Biochemist: What is the starting design, and how does it sit?

Structural biologist: The target is a cysteinyl-tRNA ligase anticodon binding domain-containing protein from Candidatus Magasanikbacteria, and the binder is an 85-residue minibinder. All structures and binding changes here are computed, not measured.

Target: MNKIKEKNISPIAYRFFLLQTHYRKQLNFSWEALEAAQNGLKKLQNKVLKLKNENEKIETKKIQADFLKIINDDLNMPEALALIWEAFKDQTIDYNTIIKFDTVLGLDLDQVQEKNIKIPTEVLSLLDQRKTAREKENWSESDRLRDEIKALGFVIKDTSEGQKIF

Starting design: SEEERRRRRREFLENLLRVMMQMVEFVRELGFPDLARAMMDIIYRIMRAARRAGSGVDLRRALLRYIREFERLFDRALEEAARRQ

Backbone model:
């Protein structure tokens, strides 16, 4: 319970948690609430990344007006998120519009990248071991660790900036 | 009505500040009273900014500036606590 370093909660998740406050719903601080906020944030980030990669422009004046009305009337974040999630489902929102909403949401959605994909702790540990092996010029161990990571479903690319995982 | 919107905004702020106070107390209980005090100062700044905000968008934007600072202090406290374990 008191092993805080085992908590992998990003600072933006604290922000997302706090910003879901609503006048009719009592919000309480707990690790479970922070974890739920982080899971919701990751889902939102994945949807935004999909919109960015599709790079499709559509007419969104109505959802923009609806979003501003919801936020201006009573800061109803749950209803604003519901609007956004419905728009993702119906494919009635594009990347530029969600980034415009983010000037109010404040979730740094324009900084979402594919390298933010969740990497299992086991894979991260193997990456550290491989980095050490390469520093010691133990190339056979480096190759073994690459194969082990590949068996777990991930691919390593060695670059001038270090190793990158896919 | 305008009175109803003002009441909803006030209740929203009260709920937000209450949760932020819970986080301040958690940081204090972790043994970081200086960080907790700095976080409490941010709460006072939020209260002043909220009195000045006209629209919900204006209020949200003002809150974002202070919440980012608040989250940095909270994260620093967690990192320091983890280092001591």

The binder's first and third helices lay hydrophobic side chains against target Leu18, Leu19, Phe29 and Leu75. Salt bridges flank them, reaching target Arg15, Asp73, Asp74 and Asp108.

Biochemist: How does a variant with phenylalanine 12 to glutamine, phenylalanine 26 to leucine and phenylalanine 74 to lysine compare with the start?

Structural biologist: It falls far short in predicted binding, with no reliable placement. The original rings touch target Thr21, Leu75, Phe29, Trp31 and Tyr14. Losing that aromatic packing is probably costly, though no single replacement can be blamed.

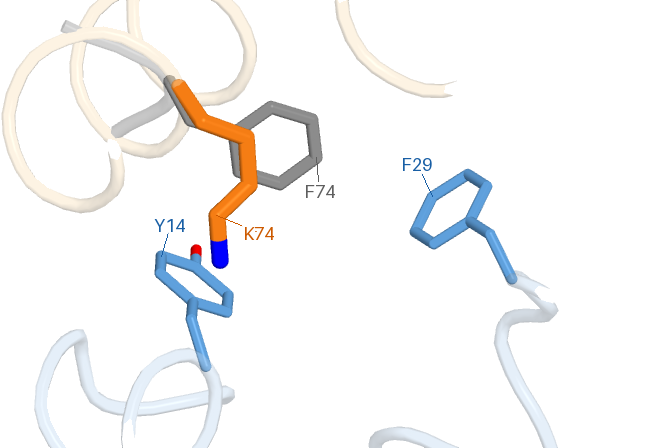
Phenylalanine 74 to lysine, overlaid on the earlier pose near target Tyr14 and Phe29, with the old side chain gray, the new orange and the target blue. Each close-up shows one of several predicted models, with close polar atoms joined by dashes; only those that persist from model to model count as bonds in the text.

Biochemist: True or false: phenylalanine 12 to tyrosine strengthens binding.

Structural biologist: True, predicted binding improves greatly, making this the best design so far. The first-helix ring still meets target Thr21 and Leu75, while binder Arg61 gains a hydrogen bond to target Thr103. A hydroxyl may suit this partly polar spot, but the contacts hardly explain so large a gain.

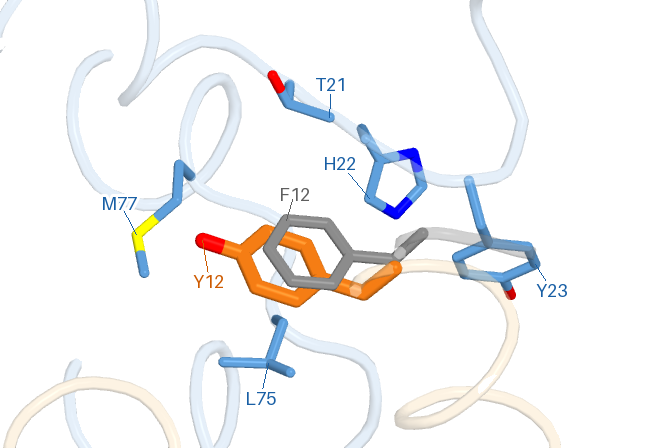
Phenylalanine 12 to tyrosine, near target Thr21, Tyr23 and Leu75.

Biochemist: Would glutamate 71 to arginine be preferred over that design?

Structural biologist: No, it is predicted to bind far worse, and its position is uncertain. The third-helix glutamate touches target Tyr14 and forms a salt bridge with target Arg15. Arginine presumably turns that attraction into repulsion.

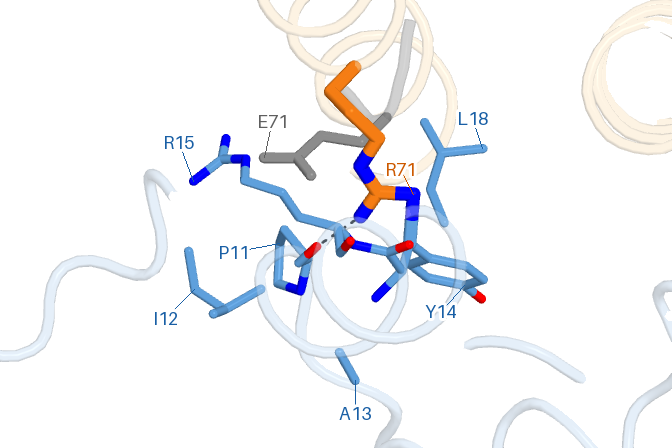
Glutamate 71 to arginine, near target Tyr14 and Arg15.

Biochemist: Do arginine 8 to lysine, phenylalanine 26 to alanine and glutamate 79 to arginine help or hurt?

Structural biologist: Neither, by prediction, so they are dropped. Binder Lys8 retains contact with target Tyr23 and Asp74, and binder Ala26 still reaches target Phe29. Binder position 79 makes no lasting contact with either charge.

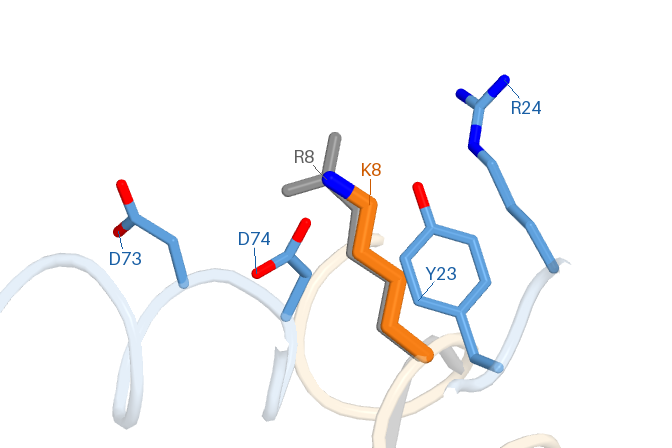
Arginine 8 to lysine, near target Tyr23, Arg24 and Asp74.

Biochemist: How do arginine 5 to phenylalanine, tyrosine 12 to phenylalanine and phenylalanine 26 to tryptophan look together?

Structural biologist: Poor; predicted binding deteriorates sharply, with no trustworthy pose. The variant gives up a salt bridge to target Asp73, undoes the favorable tyrosine and enlarges the ring beside target Phe29. Any of these could contribute.

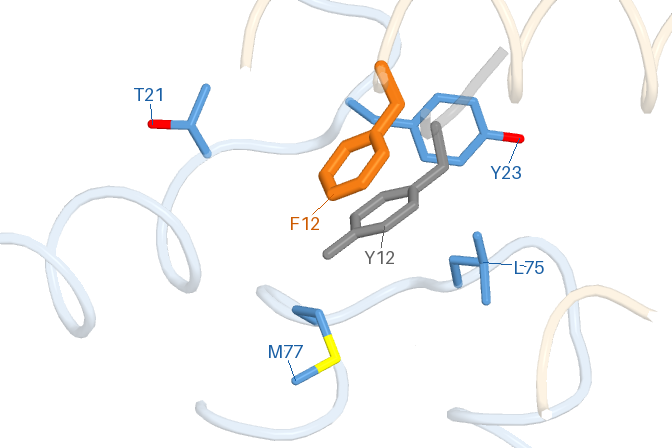
Tyrosine 12 to phenylalanine, near target Thr21 and Leu75.

Biochemist: How does arginine 8 to lysine alone compare with the best design so far?

Structural biologist: It matches it closely in predicted affinity and is not kept. Lysine preserves the positive charge and the contacts with target Tyr23 and Asp74. It no longer crowds the like charge of target Arg24, without evident benefit.

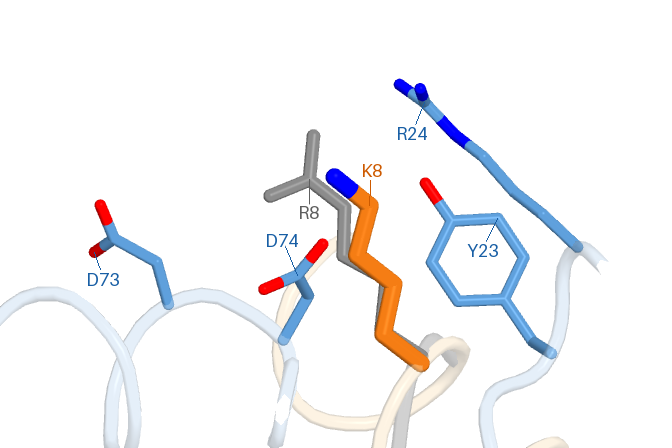
Arginine 8 to lysine, near target Tyr23, Arg24 and Asp74.

Biochemist: True or false: glutamine 85 to tyrosine strengthens binding.

Structural biologist: False; predicted binding is essentially unchanged, so glutamine stays. At the binder's tip it only grazes target Met1 and Lys5. Tyrosine rests against that methionine, and binder Asp75 gains a salt bridge to target Lys7, but these peripheral contacts seem to add little.

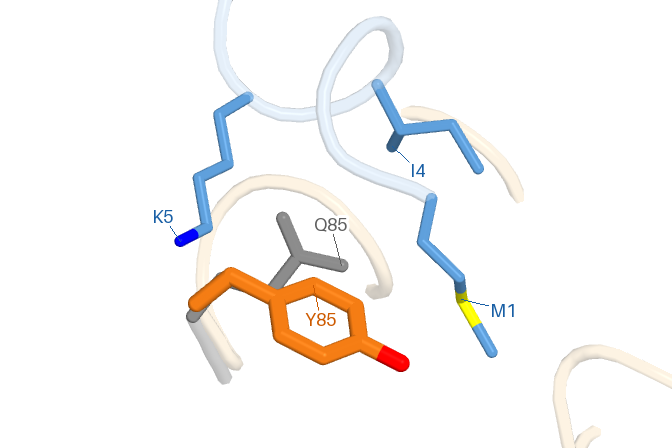
Glutamine 85 to tyrosine, near target Met1 and Lys5.

Biochemist: Would arginine 8 to histidine, tyrosine 12 to phenylalanine and leucine 30 to serine be preferred?

Structural biologist: No, the best design so far is predicted to bind far better. Binder His8 hydrogen-bonds to target Asp74, Phe12 keeps the tyrosine's partners, and Ser30, like leucine, only brushes target Ile4. The contacts explain little; the lost tyrosine hydroxyl is a suspect, but it is not isolated here.

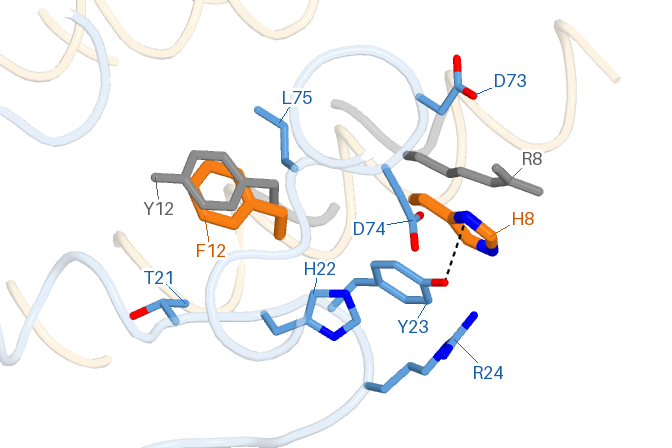
Tyrosine 12 to phenylalanine and arginine 8 to histidine, near target Thr21, Tyr23, Asp74 and Leu75.

Biochemist: Do leucine 64 to asparagine and isoleucine 67 to valine help or hurt?

Structural biologist: They help predicted binding, and both carry forward. On the third helix, leucine lies against target Gly106, whereas asparagine hydrogen-bonds to the backbone of target Thr103 and Val104. Valine, like isoleucine, only skims target Arg15 and Leu18. An amide plausibly suits exposed backbone, though the replacements share the credit and other hydrogen bonds shift too.

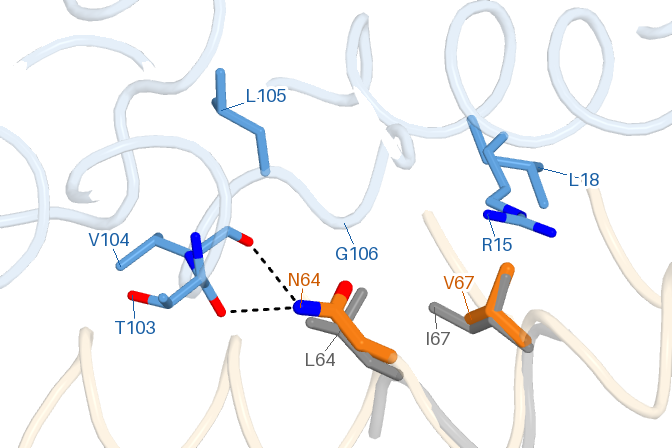
Leucine 64 to asparagine and isoleucine 67 to valine, near target Arg15, Leu18, Thr103 and Val104.

Biochemist: How do arginine 8 to lysine, arginine 60 to methionine and glutamate 71 to arginine look?

Structural biologist: Poor; modelled binding drops steeply. Binder Lys8 and Met60 preserve their predecessors' contacts. Binder Arg71 touches target Pro11 and Tyr14 but loses the salt bridge and backbone hydrogen bond to target Arg15, the likeliest cause.

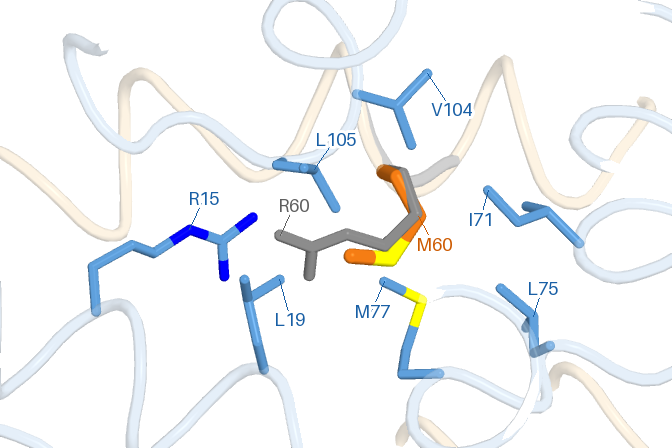
Arginine 60 to methionine, near target Leu75, Met77 and Val104.

Biochemist: How does phenylalanine 26 to alanine with arginine 60 to methionine compare?

Structural biologist: It is level with the best design so far in predicted affinity, and is set aside. Binder Ala26 still meets target Phe29. Methionine occupies arginine's place against target Leu75, Met77 and Val104, suggesting this patch mainly needs a long nonpolar stem.

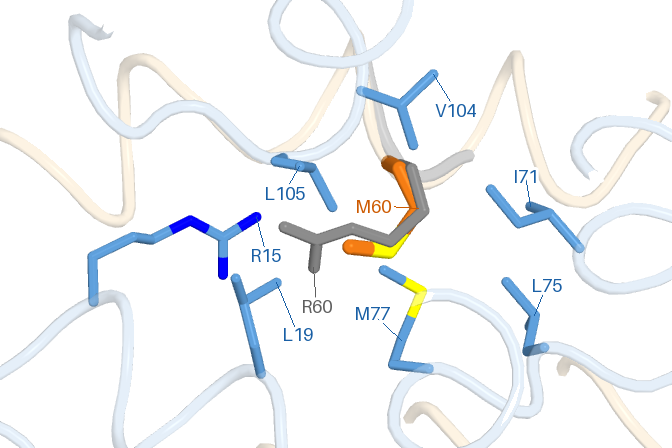
Arginine 60 to methionine, near target Leu75, Met77 and Val104.

Biochemist: True or false: glutamate 71 to arginine alone strengthens the current design's binding.

Structural biologist: False; predicted binding gets much weaker, and no dependable pose emerges. The improvements elsewhere apparently cannot offset losing glutamate's pairing with target Arg15.

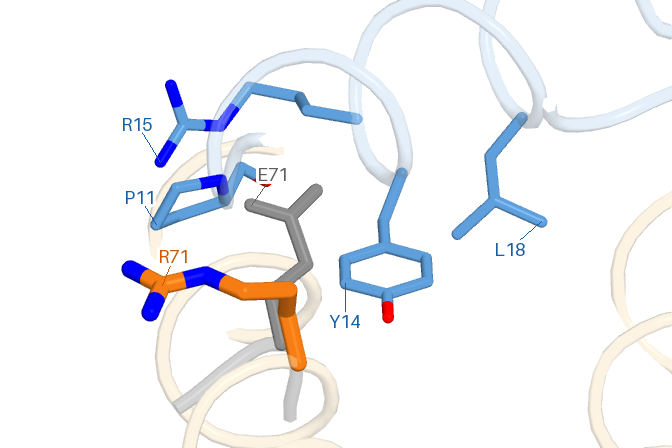
Glutamate 71 to arginine, near target Tyr14 and Arg15.

Biochemist: Would pairing glutamate 71 to arginine with arginine 8 to lysine be preferred?

Structural biologist: No, it is expected to bind far worse and cannot be placed reliably. Lysine could in principle keep the salt bridge to target Asp74, so the charge reversal facing target Arg15 probably dominates.

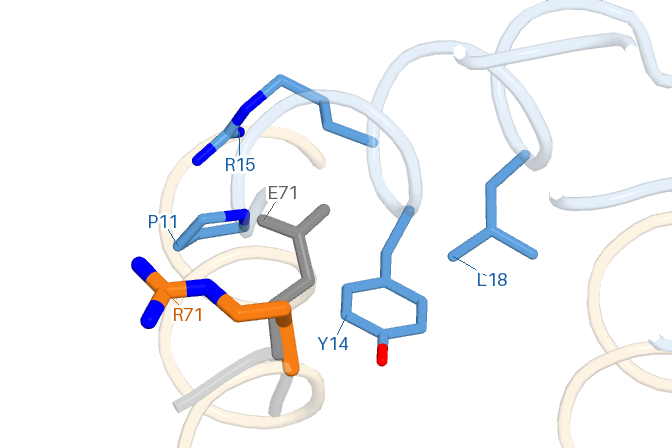
Glutamate 71 to arginine, near target Pro11, Tyr14 and Arg15.

Biochemist: Do arginine 8 to aspartate and arginine 9 to methionine help or hurt?

Structural biologist: They hurt predicted binding badly, leaving the pose unresolved. Binder Arg8 pairs with target Asp74, and binder Arg9 leans on target Leu75. Aspartate would plausibly be repelled by this acidic stretch, although methionine's part cannot be separated.

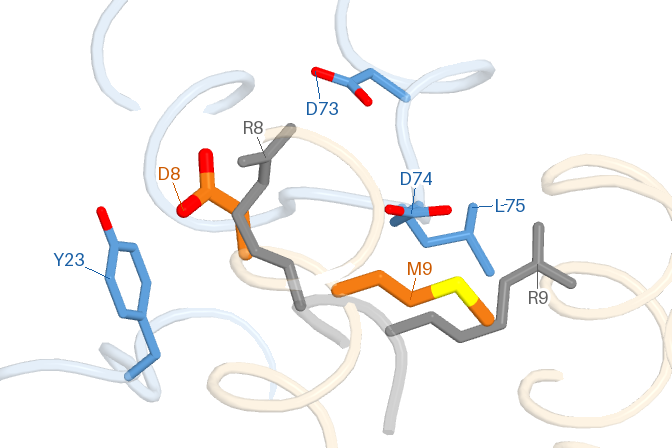
Arginine 8 to aspartate and arginine 9 to methionine, near target Asp73, Asp74 and Leu75.

Biochemist: How do arginine 8 to lysine, valine 19 to alanine and arginine 60 to methionine look?

Structural biologist: Promising: predicted binding improves, and all three are kept. Binder Lys8 holds target Tyr23 but loses the Asp74 salt bridge, while binder Met60 keeps its hydrophobic partners. Valine touches target Phe17, Leu27, Asn28 and Phe29; alanine retains only Leu27. Meanwhile, binder Phe26 and Leu30 reach target Ile4, and binder Asn64 hydrogen-bonds to target Arg15. The smaller side chain may let the first helix settle differently, but no variant isolates it.

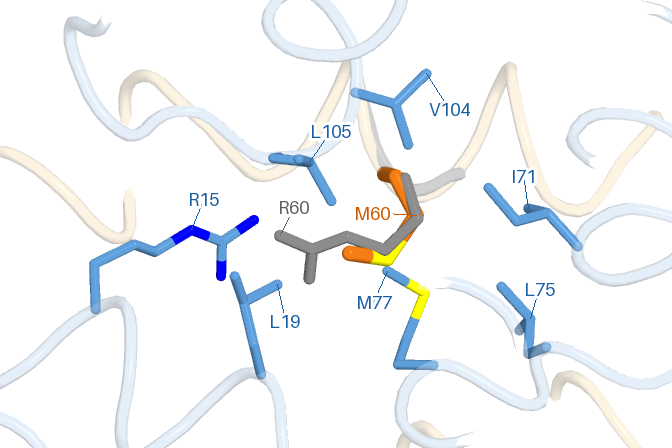
Arginine 60 to methionine, near target Leu75, Met77 and Val104.

Biochemist: How does leucine 30 to phenylalanine compare with that design?

Structural biologist: It falls short in predicted affinity, so leucine stays. Both first-helix side chains touch target Met1 and Ile4, but binder Phe74 loses target Leu34, and binder Glu79 loses its salt bridge to target Lys7. The bulkier ring may nudge this end of the interface apart.

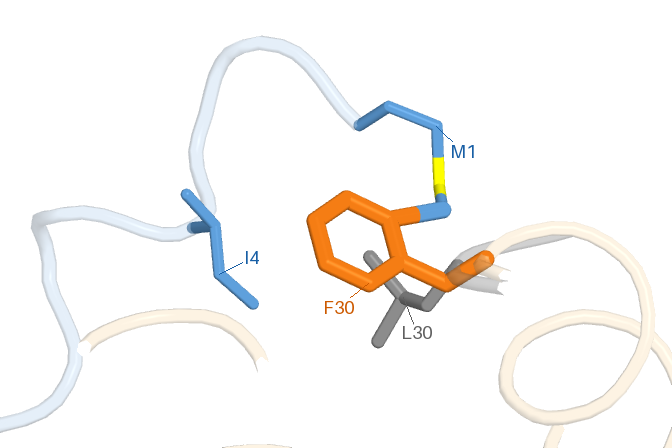
Leucine 30 to phenylalanine, near target Met1 and Ile4.

Biochemist: Which design is best overall?

Structural biologist: The one carrying Lys8, Tyr12, Ala19, Met60, Asn64 and Val67. Its interface is confidently modelled, and it is predicted to bind far better than the start.

Final design: SEEERRRKRREYLENLLRAMMQMVEFVRELGFPDLARAMMDIIYRIMRAARRAGSGVDLMRALNRYVREFERLFDRALEEAARRQ

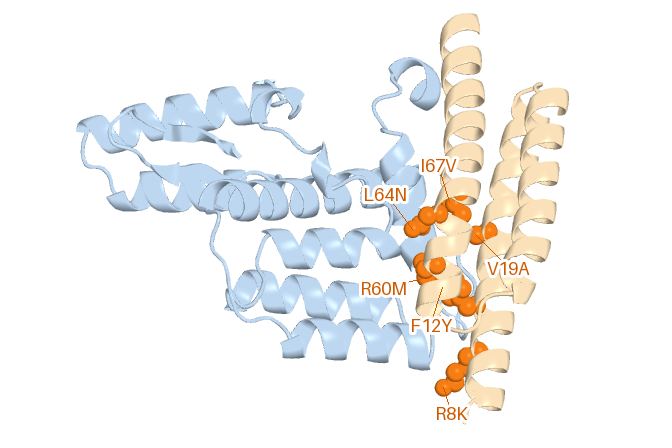
The final complex, with the target pale blue, the binder pale orange and side chains differing from the start as orange spheres.

Biochemist: What does this target want from a binder?

Structural biologist: Most clearly, the predictions favor tyrosine at binder position 12, against target Thr21 and Leu75, and glutamate at 71, facing target Arg15. The best design also keeps binder Met23 and Phe74 against target Phe29, and positive charges at 5 and 8 near the target's acidic stretch. With less certain individual credit, the predictions favor asparagine at binder position 64 for the target's backbone, small side chains at 19 and 67, and a long one at 60. Binder positions 26 and 85 appear more forgiving. They argue against arginine at 71, phenylalanine at 30 and, probably, an acid at 8 or stripping several aromatic rings at once.